Designing an antibody against elongation factor 1-beta

The target is elongation factor 1-beta from Candidatus Aenigmatarchaeota archaeon: MGDVAVSLKIMPESPDTDLEKIKEDISKKIEIKDSKIEPLAFGLKALKILIIIPDEGMKNIENEIRSIDGISEVEIESSTVV

The starting antibody Fv, numbered sequentially along each chain, is: VH: EVKLQESGAELVKPGASVKLSCKASGYTFTDYYYDWVKQRPGQGLEWIGNIDPEDGETNYNEKFKNKATLTVDTSSSTAYMQLSSLTSDDSAVYYCARLMKGDSKKPKNYTLFWGQGTSVTVSS VL: DIVMTQSQKFMSTSVGDRVSITCKASQNVYPVVSWYQQKPGKSPKPLIYWAKMRDTGVPDRFTGSRSGTDFTLTISNVQSEDLADYFCEQLLEYPVTFGAGTKLELK

Structure prediction before any mutation:
């Protein structure tokens, strides 16, 4: 069982949700290897993060992230065995 | 009181141009994007474009890129749309609307707030 | 361009009924969808933003929901003043696009 690098797109539950607070809350659960704020139309923003996890832990970490207050959606954009 | 006051009805000839205005009051003008939307009778809504009054940056629907020109005058809190080379297909109600910027410190009610609309009739 | 499809052009109902107006996005728009009410001769009035959040002053009989790319505006306990056109709108990316509208009619 190898590790996977997972790129996630995090959408807030409302436009006034604090994405830095969400990033901080995610970091309490797993190390964020990289992150950026993706601009959308009208000055909206999404959070993109890169994490590295054991392959067998994928669904568990996704569920833990989805449970964080202020997150509307977590989308896996890519996963790559490392 | 938040208001978007659009200019009055226009009756114009084919080939002419018209400049519509949308005056904002009751809030900070530069905190919002200003959008323009076309509605023909019995038709749906078509987004024309918007303008950021802070830097004048515009986004246009490709369909209207050669029809509409959006500008603002921040000193008068007014957004403008000029429609050029008018044809009968340009006869419609035109709405201005504002949308709070998503990176605003007070992003509430993330919906368009609409003016009353301006009727433009193009006839020979 | 993202297409917002409202498959029902008309819906007939009675006062007190529960109706659901649907809107399907042609691609993932996350929850960045708004709903508007437009009465004849009036400008659109905002109802719902971010798929489920009611705008200020909107009665709680109006609710929004999302399942993937399917968005629903539900009106419980329909009132006579709810006779109007209802439009969905995506605000995720330019150009902004609207559904063609659903006209709610009383029987």
């Amino acid at each position: 069982m190898g590790d996977v690098a997972v790129s996630l797109k995090i959408m807030p539950e409302s436009p006034d949700t604090d994405l830095e607070k969400i990033k901080e809350d995610i970091s309490k659960k797993i190390e964020i290897k990289d992150s950026k704020i993706e601009p959308l139309a009208f000055g909206l923003k999404a959070l993109k993060i890169l994490i590295i996890i054991p392959d067998e832990g994928m669904k568990n970490i996704e569920n833990e992230i989805r449970s964080i207050d202020g997150i509307s959606e977590v989308e896996i954009e890519s996963s790559t065995v490392v | 009181e938040v208001k978007l006051q659009e200019s009055g009805a226009e009756l114009v000839k084919p080939g002419a141009s018209v400049k519509l205005s949308c005056k904002a009051s009751g809030y900070t003008f530069t905190d919002y994007y200003y959008d323009w939307v076309k509605q023909r009778p019995g038709q749906g809504l078509e987004w024309i474009g918007n303008i950021d009054p802070e830097d004048g940056e515009t986004n246009y629907n490709e369909k209207f890129k050669n029809k509409a020109t959006l500008t603002v005058d921040t000193s008068s809190s007014t957004a403008y749309m000029q429609l050029s080379s008018l044809t009968s297909d340009d006869s419609a109600v035109y709405y201005c609307a504002r949308l709070m910027k998503g990176d605003s410190k007070k992003p509430k009610n993330y919906t368009l707030f609409w003016g009353q609309g301006t009727s433009v009739t193009v006839s020979s | 361009d993202i297409v917002m499809t409202q498959s029902q052009k008309f819906m007939s109902t009675s006062v007190g009924d529960r109706v659901s107006i649907t809107c399907k996005a042609s691609q993932n728009v996350y929850p960045v969808v708004s709903w508007y009410q437009q009465k004849p001769g009036k400008s659109p009035k905002p109802l719902i933003y971010w798929a489920k959040m009611r705008d200020t002053g909107v009665p709680d009989r109006f609710t929004g929901s999302r399942s993937g790319t399917d968005f629903t505006l539900t009106i419980s306990n329909v009132q006579s003043e709810d006779l109007a056109d209802y439009f969905c709108e995506q605000l995720l990316e330019y150009p902004v696009t609207f559904g063609a509208g659903t006209k709610l009619e009383l029987k």

All structures and binding outcomes here are computed predictions, not measurements.

Q: Light-chain W50, in CDR-L2, lies against target M11, E13, S14, P15 and L44 and hydrogen-bonds to the backbone of P12 and E13. Would dropping W50I mean missing a better binder?

A: No, predicted binding declines, and the complex cannot be modelled reliably. Isoleucine probably cannot replace the indole's broad face and hydrogen-bond donor. The starting design remains the template, meaning the best design so far.

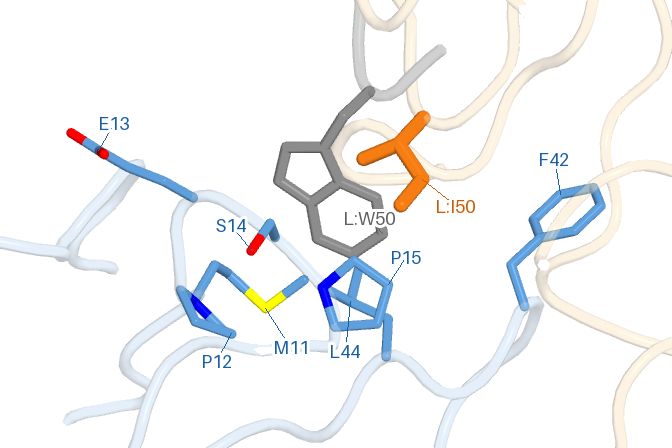
Light-chain W50I near target M11, E13, P15 and L44, with the old side chain gray, the new one orange and the target blue. Only one of the repeated predictions is pictured each time, with dashes for its possible hydrogen bonds; the discussion ignores those that don't recur across predictions.

Q: Heavy-chain Y33, in CDR-H1, touches target F42 and hydrogen-bonds to the G43 backbone, while heavy-chain Y110, in CDR-H3, rests on target P15 and L44. Does Y33A/Y110L compromise binding?

A: No, it roughly matches the template in prediction. The pose is uncertain, so contacts cannot explain why losing both rings costs so little. Neither change is kept.

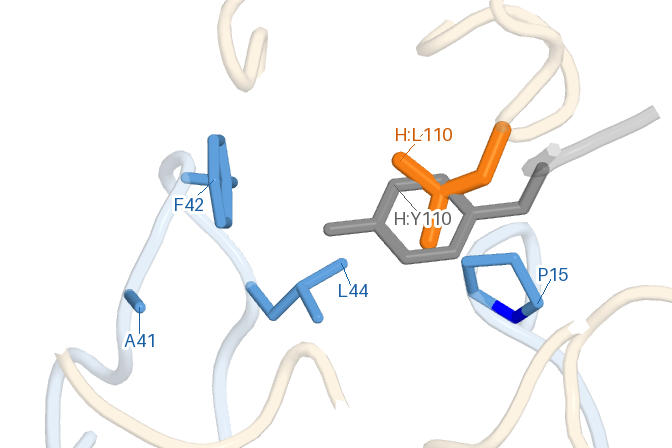
Heavy-chain Y110L near target P15, A41, F42 and L44.

Q: Light-chain Y49, a framework residue, leans on target P15. Does Y49N make the binder less effective?

A: No, it is predicted to be about equally effective. N49 makes no lasting contact, and heavy-chain K108 loses its salt bridge to target D16, suggesting that both interactions are dispensable. The template stands.

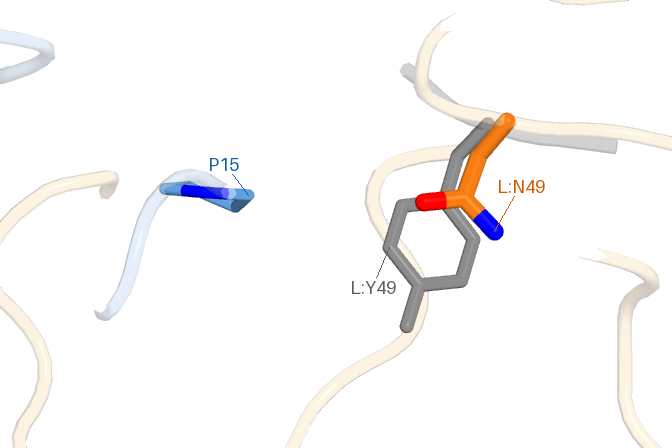
Light-chain Y49N near target P15.

Q: Heavy-chain D103, in CDR-H3, only grazes target G43 and K45. True or false: D103N changes binding very little.

A: False; predicted binding improves, and this design becomes the template. N103 makes a backbone-to-backbone hydrogen bond with target P15 and also bonds to the backbone of T17 and K45. Light-chain V32 now reaches target L44, while the heavy-chain K108 salt bridge is lost. A neutral amide, able to donate hydrogen bonds, probably suits this exposed backbone better than a carboxylate.

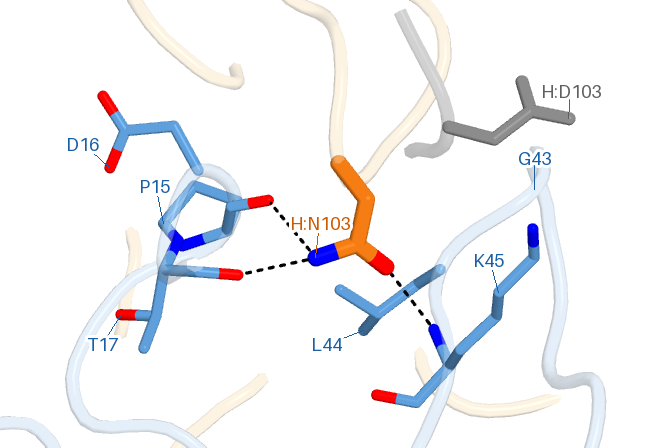
Heavy-chain D103N near target P15, T17, G43 and K45.

Q: Light-chain L91 and V96, in CDR-L3, both press against target F42. Should L91R/V96P be considered a downgrade?

A: Yes, a predicted downgrade, so it is set aside. Both new residues still touch target F42, and heavy-chain W47 joins them, but heavy-chain D35 loses F42 and light-chain V32 loses target L44. Either a charge beside the phenyl ring or a proline in the loop could be disturbing the pocket.

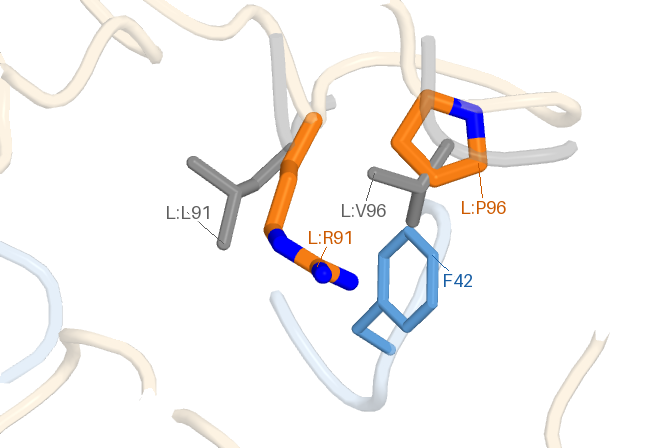
Light-chain L91R/V96P near target F42.

Q: Heavy-chain Y33 contacts target F42 and the G43 backbone. Does the Y33K variant bind less well than the template?

A: Yes, it is predicted to bind less well, with no dependable pose, and is not kept. Since the design carrying alanine here held level, the trouble may be the added charge near target F42 more than the missing ring.

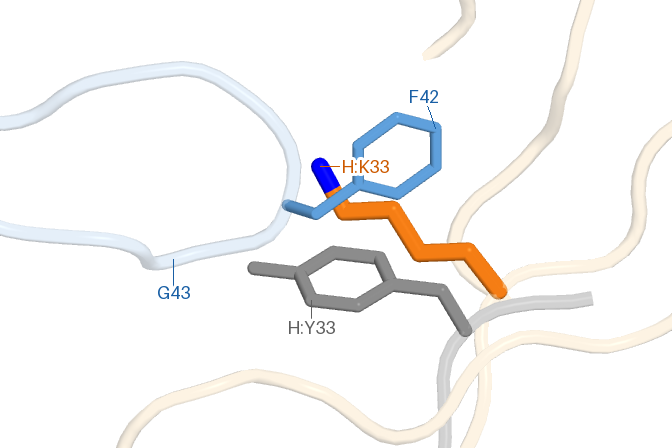
Heavy-chain Y33K near target F42 and G43.

Q: In CDR-H3, heavy-chain L99 sits against target F42 and M100 just brushes it. Light-chain M53, in CDR-L2, skims target E13 and S14. Would dropping heavy-chain L99H/M100P with light-chain M53K mean missing a better binder?

A: Yes, it is predicted to bind better and becomes the template. H99 keeps the contact with target F42, while P100 and K53 stay marginal. Heavy-chain Y110 gains a hydrogen bond to the target A41 backbone, and heavy-chain Y33 loses its bond to G43. Proline may steady the loop and lysine may complement the acidic target, but no single change can be credited.

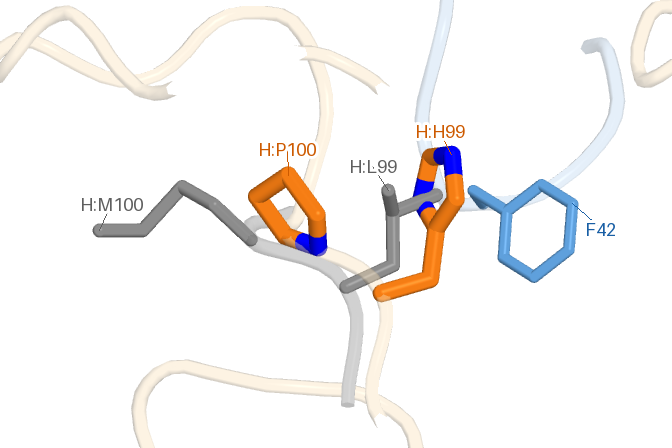
Heavy-chain L99H/M100P near target F42.

Q: Heavy-chain G102, in CDR-H3, shares a backbone hydrogen bond with target F42. Light-chain L92, in CDR-L3, shares one with target A41 and touches L40. Does heavy-chain G102L with light-chain L92P compromise binding?

A: Yes, severely in prediction, and neither is kept. L102 adds contacts with target P15, F42 and L44, but P92 loses target L40. Hydrogen bonds rearrange, with heavy-chain N103 losing target P15 and heavy-chain Y110 trading A41 for D16. Leucine may displace CDR-H3, though the proline could also be responsible.

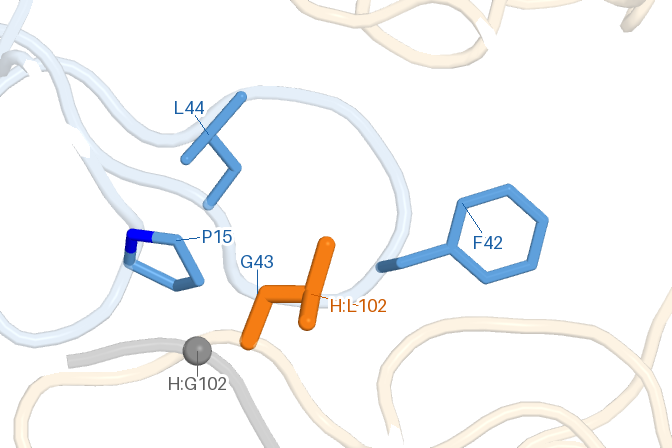
Heavy-chain G102L near target P15, F42, G43 and L44.

Q: Light-chain Y94, in CDR-L3, covers target A41 and F42 and hydrogen-bonds to the F42 backbone. Does Y94L make the binder less effective?

A: Yes, it is predicted to be far less effective, so the template stands. L94 retains only the packing against target F42. Hydrogen bonds from heavy-chain N103 to target P15 and from light-chain N28 to target E73 also vanish, suggesting that the tyrosine helps position the whole binder.

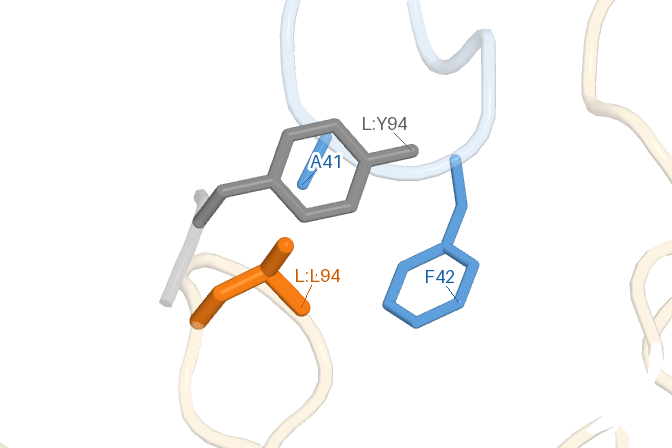
Light-chain Y94L near target A41 and F42.

Q: Heavy-chain N50, in CDR-H2, hardly reaches target F42, heavy-chain G102 bonds to its backbone, and light-chain W50 spans target E13 to P15 and L44. True or false: heavy-chain N50I/G102Y with light-chain W50H changes binding very little.

A: False; predicted binding deteriorates sharply, and none is kept. I50 meets target F42 and Y102 spreads over P15, F42, G43 and L44, but H50 holds only P15. Losing the tryptophan's coverage is a plausible cause, as with W50I, although the three changes are not separated.

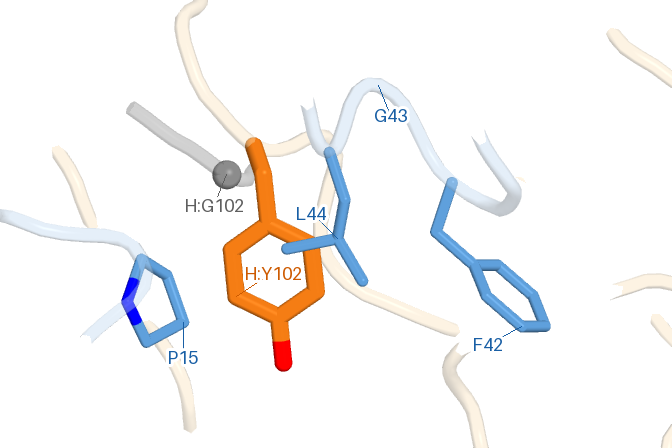
Heavy-chain G102Y near target P15, F42, G43 and L44.

Q: Heavy-chain Y110 touches target P15 and L44 and bonds to the A41 backbone. Light-chain P31, in CDR-L1, is just within reach of target S72. Is heavy-chain Y110F with light-chain P31F a downgrade?

A: No, it is a predicted upgrade and the new template. F110 gives up the hydrogen bond and sits against target P15 and F42, while F31 settles onto target S72. A nonpolar ring may fit the hydrophobic center better, or the added contact at the edge may supply the gain.

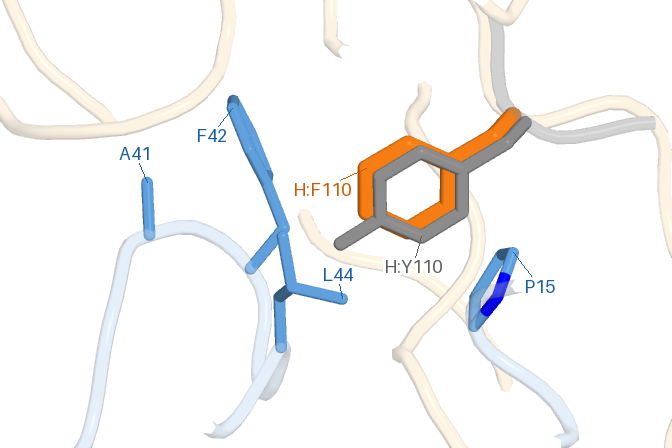
Heavy-chain Y110F near target P15, A41, F42 and L44.

Q: Heavy-chain G102 still offers only its backbone bond to target F42. Does G102Y alone bind less well than the template?

A: Yes, less well in prediction, so it is set aside. Y102 keeps the bond and contacts target P15, F42, G43 and L44, but heavy-chain F110 loses F42. The large ring seems to compete for space that is already well used.

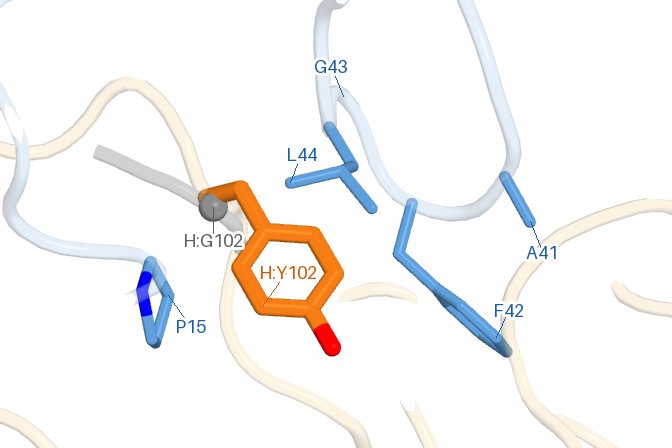
Heavy-chain G102Y near target P15, F42, G43 and L44.

Q: At that same glycine, bonded to the target F42 backbone, would dropping heavy-chain G102P mean missing a better binder?

A: Yes, predicted binding improves, and this design becomes the template. P102 gives up the hydrogen bond and nestles against target P15 and G43. Its compact ring probably adds packing and stiffens the loop without crowding its neighbors.

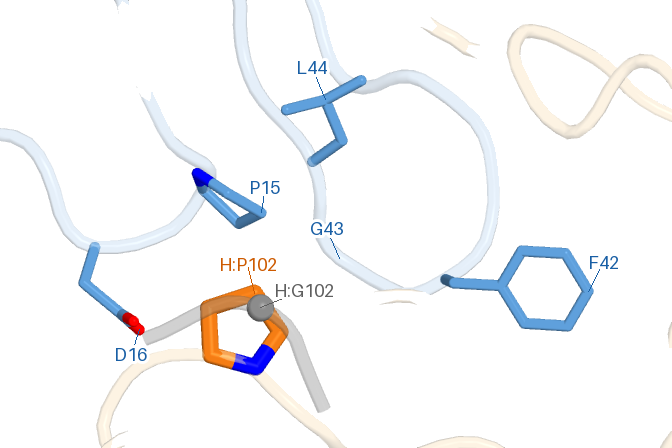
Heavy-chain G102P near target P15, F42 and G43.

Q: Heavy-chain F110 now contacts target P15, F42 and L44, and light-chain Y94 holds target A41 and F42. Does heavy-chain F110Y with light-chain Y94P compromise binding?

A: Yes, the predicted loss is large, and neither is kept. Y110 no longer touches target F42, and P94 loses both target A41 and the hydrogen bond to F42. Given Y94L, the light-chain change is the likelier cause, though the reversion may contribute.

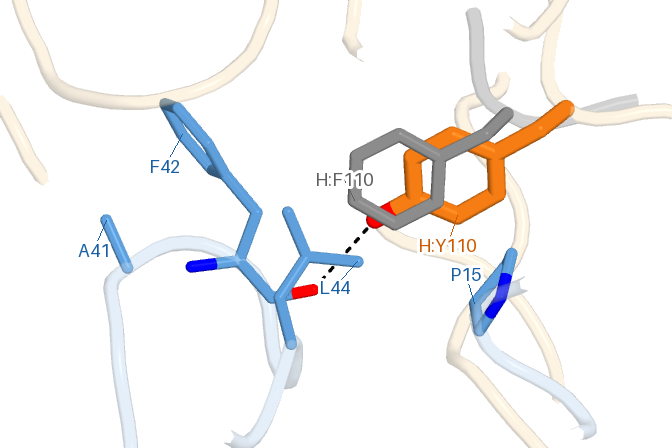
Heavy-chain F110Y near target P15, F42 and L44.

Q: Light-chain Y94 both packs against target A41 and F42 and bonds to the F42 backbone. Does Y94F, which removes only the hydroxyl, make the binder less effective?

A: Yes, far less effective in prediction, so tyrosine stays. F94 preserves the packing but loses the bond. Also gone are the template's hydrogen bonds from heavy-chain Y33 to target G43, light-chain N28 to target E73, and light-chain W50 to target E13. All three replacements at this position lack the hydroxyl, which points to it as an anchor.

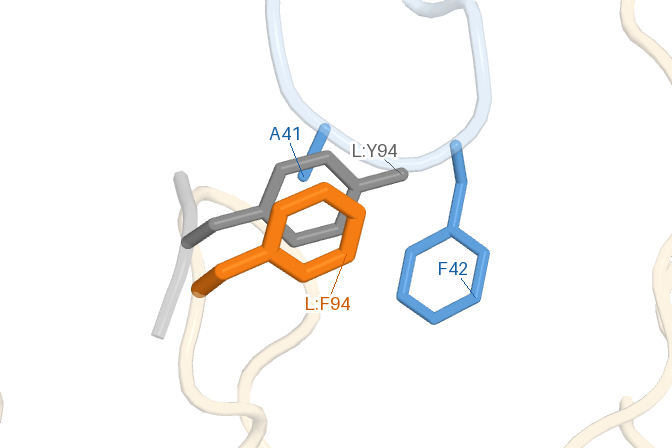
Light-chain Y94F near target A41 and F42.

Q: Heavy-chain P102 rests on target P15 and G43. True or false: P102M changes binding very little.

A: False; predicted binding worsens, and proline stays. M102 restores the backbone bond to target F42 and adds packing on F42 and L44. However, heavy-chain F110 loses both those residues, and light-chain Y30 loses its packing on target E75. As with tyrosine, a bigger side chain appears to displace more useful contacts.

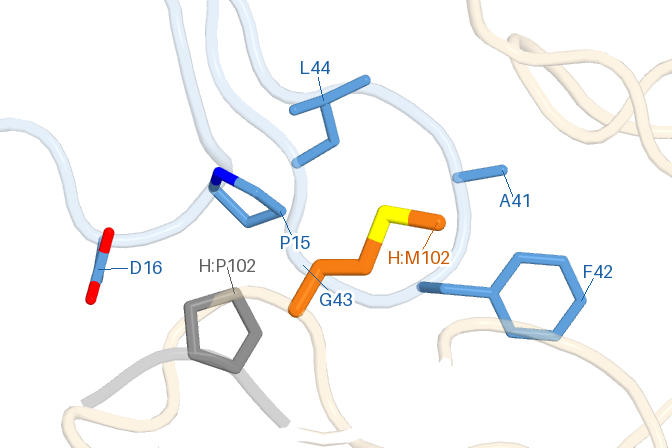
Heavy-chain P102M near target P15, F42, G43 and L44.

The best design carries heavy-chain L99H/M100P/G102P/D103N/Y110F and light-chain P31F/M53K. It has a confidently modelled interface and is predicted to bind far better than the start: VH: EVKLQESGAELVKPGASVKLSCKASGYTFTDYYYDWVKQRPGQGLEWIGNIDPEDGETNYNEKFKNKATLTVDTSSSTAYMQLSSLTSDDSAVYYCARHPKPNSKKPKNFTLFWGQGTSVTVSS VL: DIVMTQSQKFMSTSVGDRVSITCKASQNVYFVVSWYQQKPGKSPKPLIYWAKKRDTGVPDRFTGSRSGTDFTLTISNVQSEDLADYFCEQLLEYPVTFGAGTKLELK

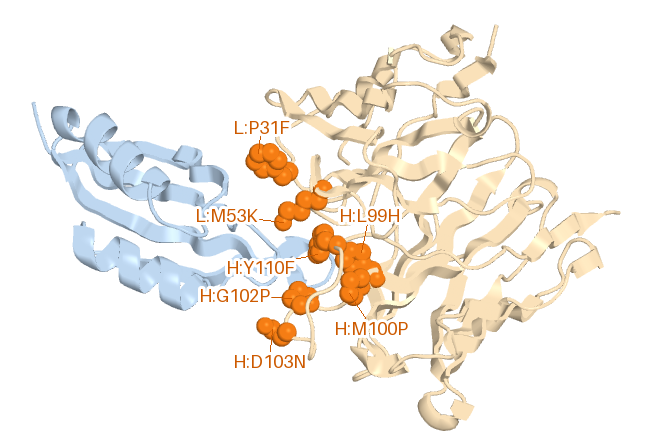
The whole final complex, with the target pale blue, the binder pale orange and the side chains that differ from the start as orange spheres.

The predictions favor enclosing target F42 in a largely aromatic and hydrophobic pocket, lined by heavy-chain Y33, D35, H99 and F110 and light-chain L91, Y94 and V96. Light-chain position 94 needs tyrosine, apparently for its hydroxyl. Around target E13 to P15 and L44, they favor tryptophan at light-chain 50, compact proline at heavy-chain 102 and neutral asparagine at heavy-chain 103. Light-chain N28, Y30 and R66 meet target E73 and E75 with polar groups, though they are never varied, and light-chain F31 covers target S72.

The predictions disfavor shrinking light-chain W50, replacing light-chain Y94, putting bulky side chains at heavy-chain 102 and, less certainly, adding positive charge beside target F42. Extra contacts seem to help only when they leave the existing ones around target F42 in place.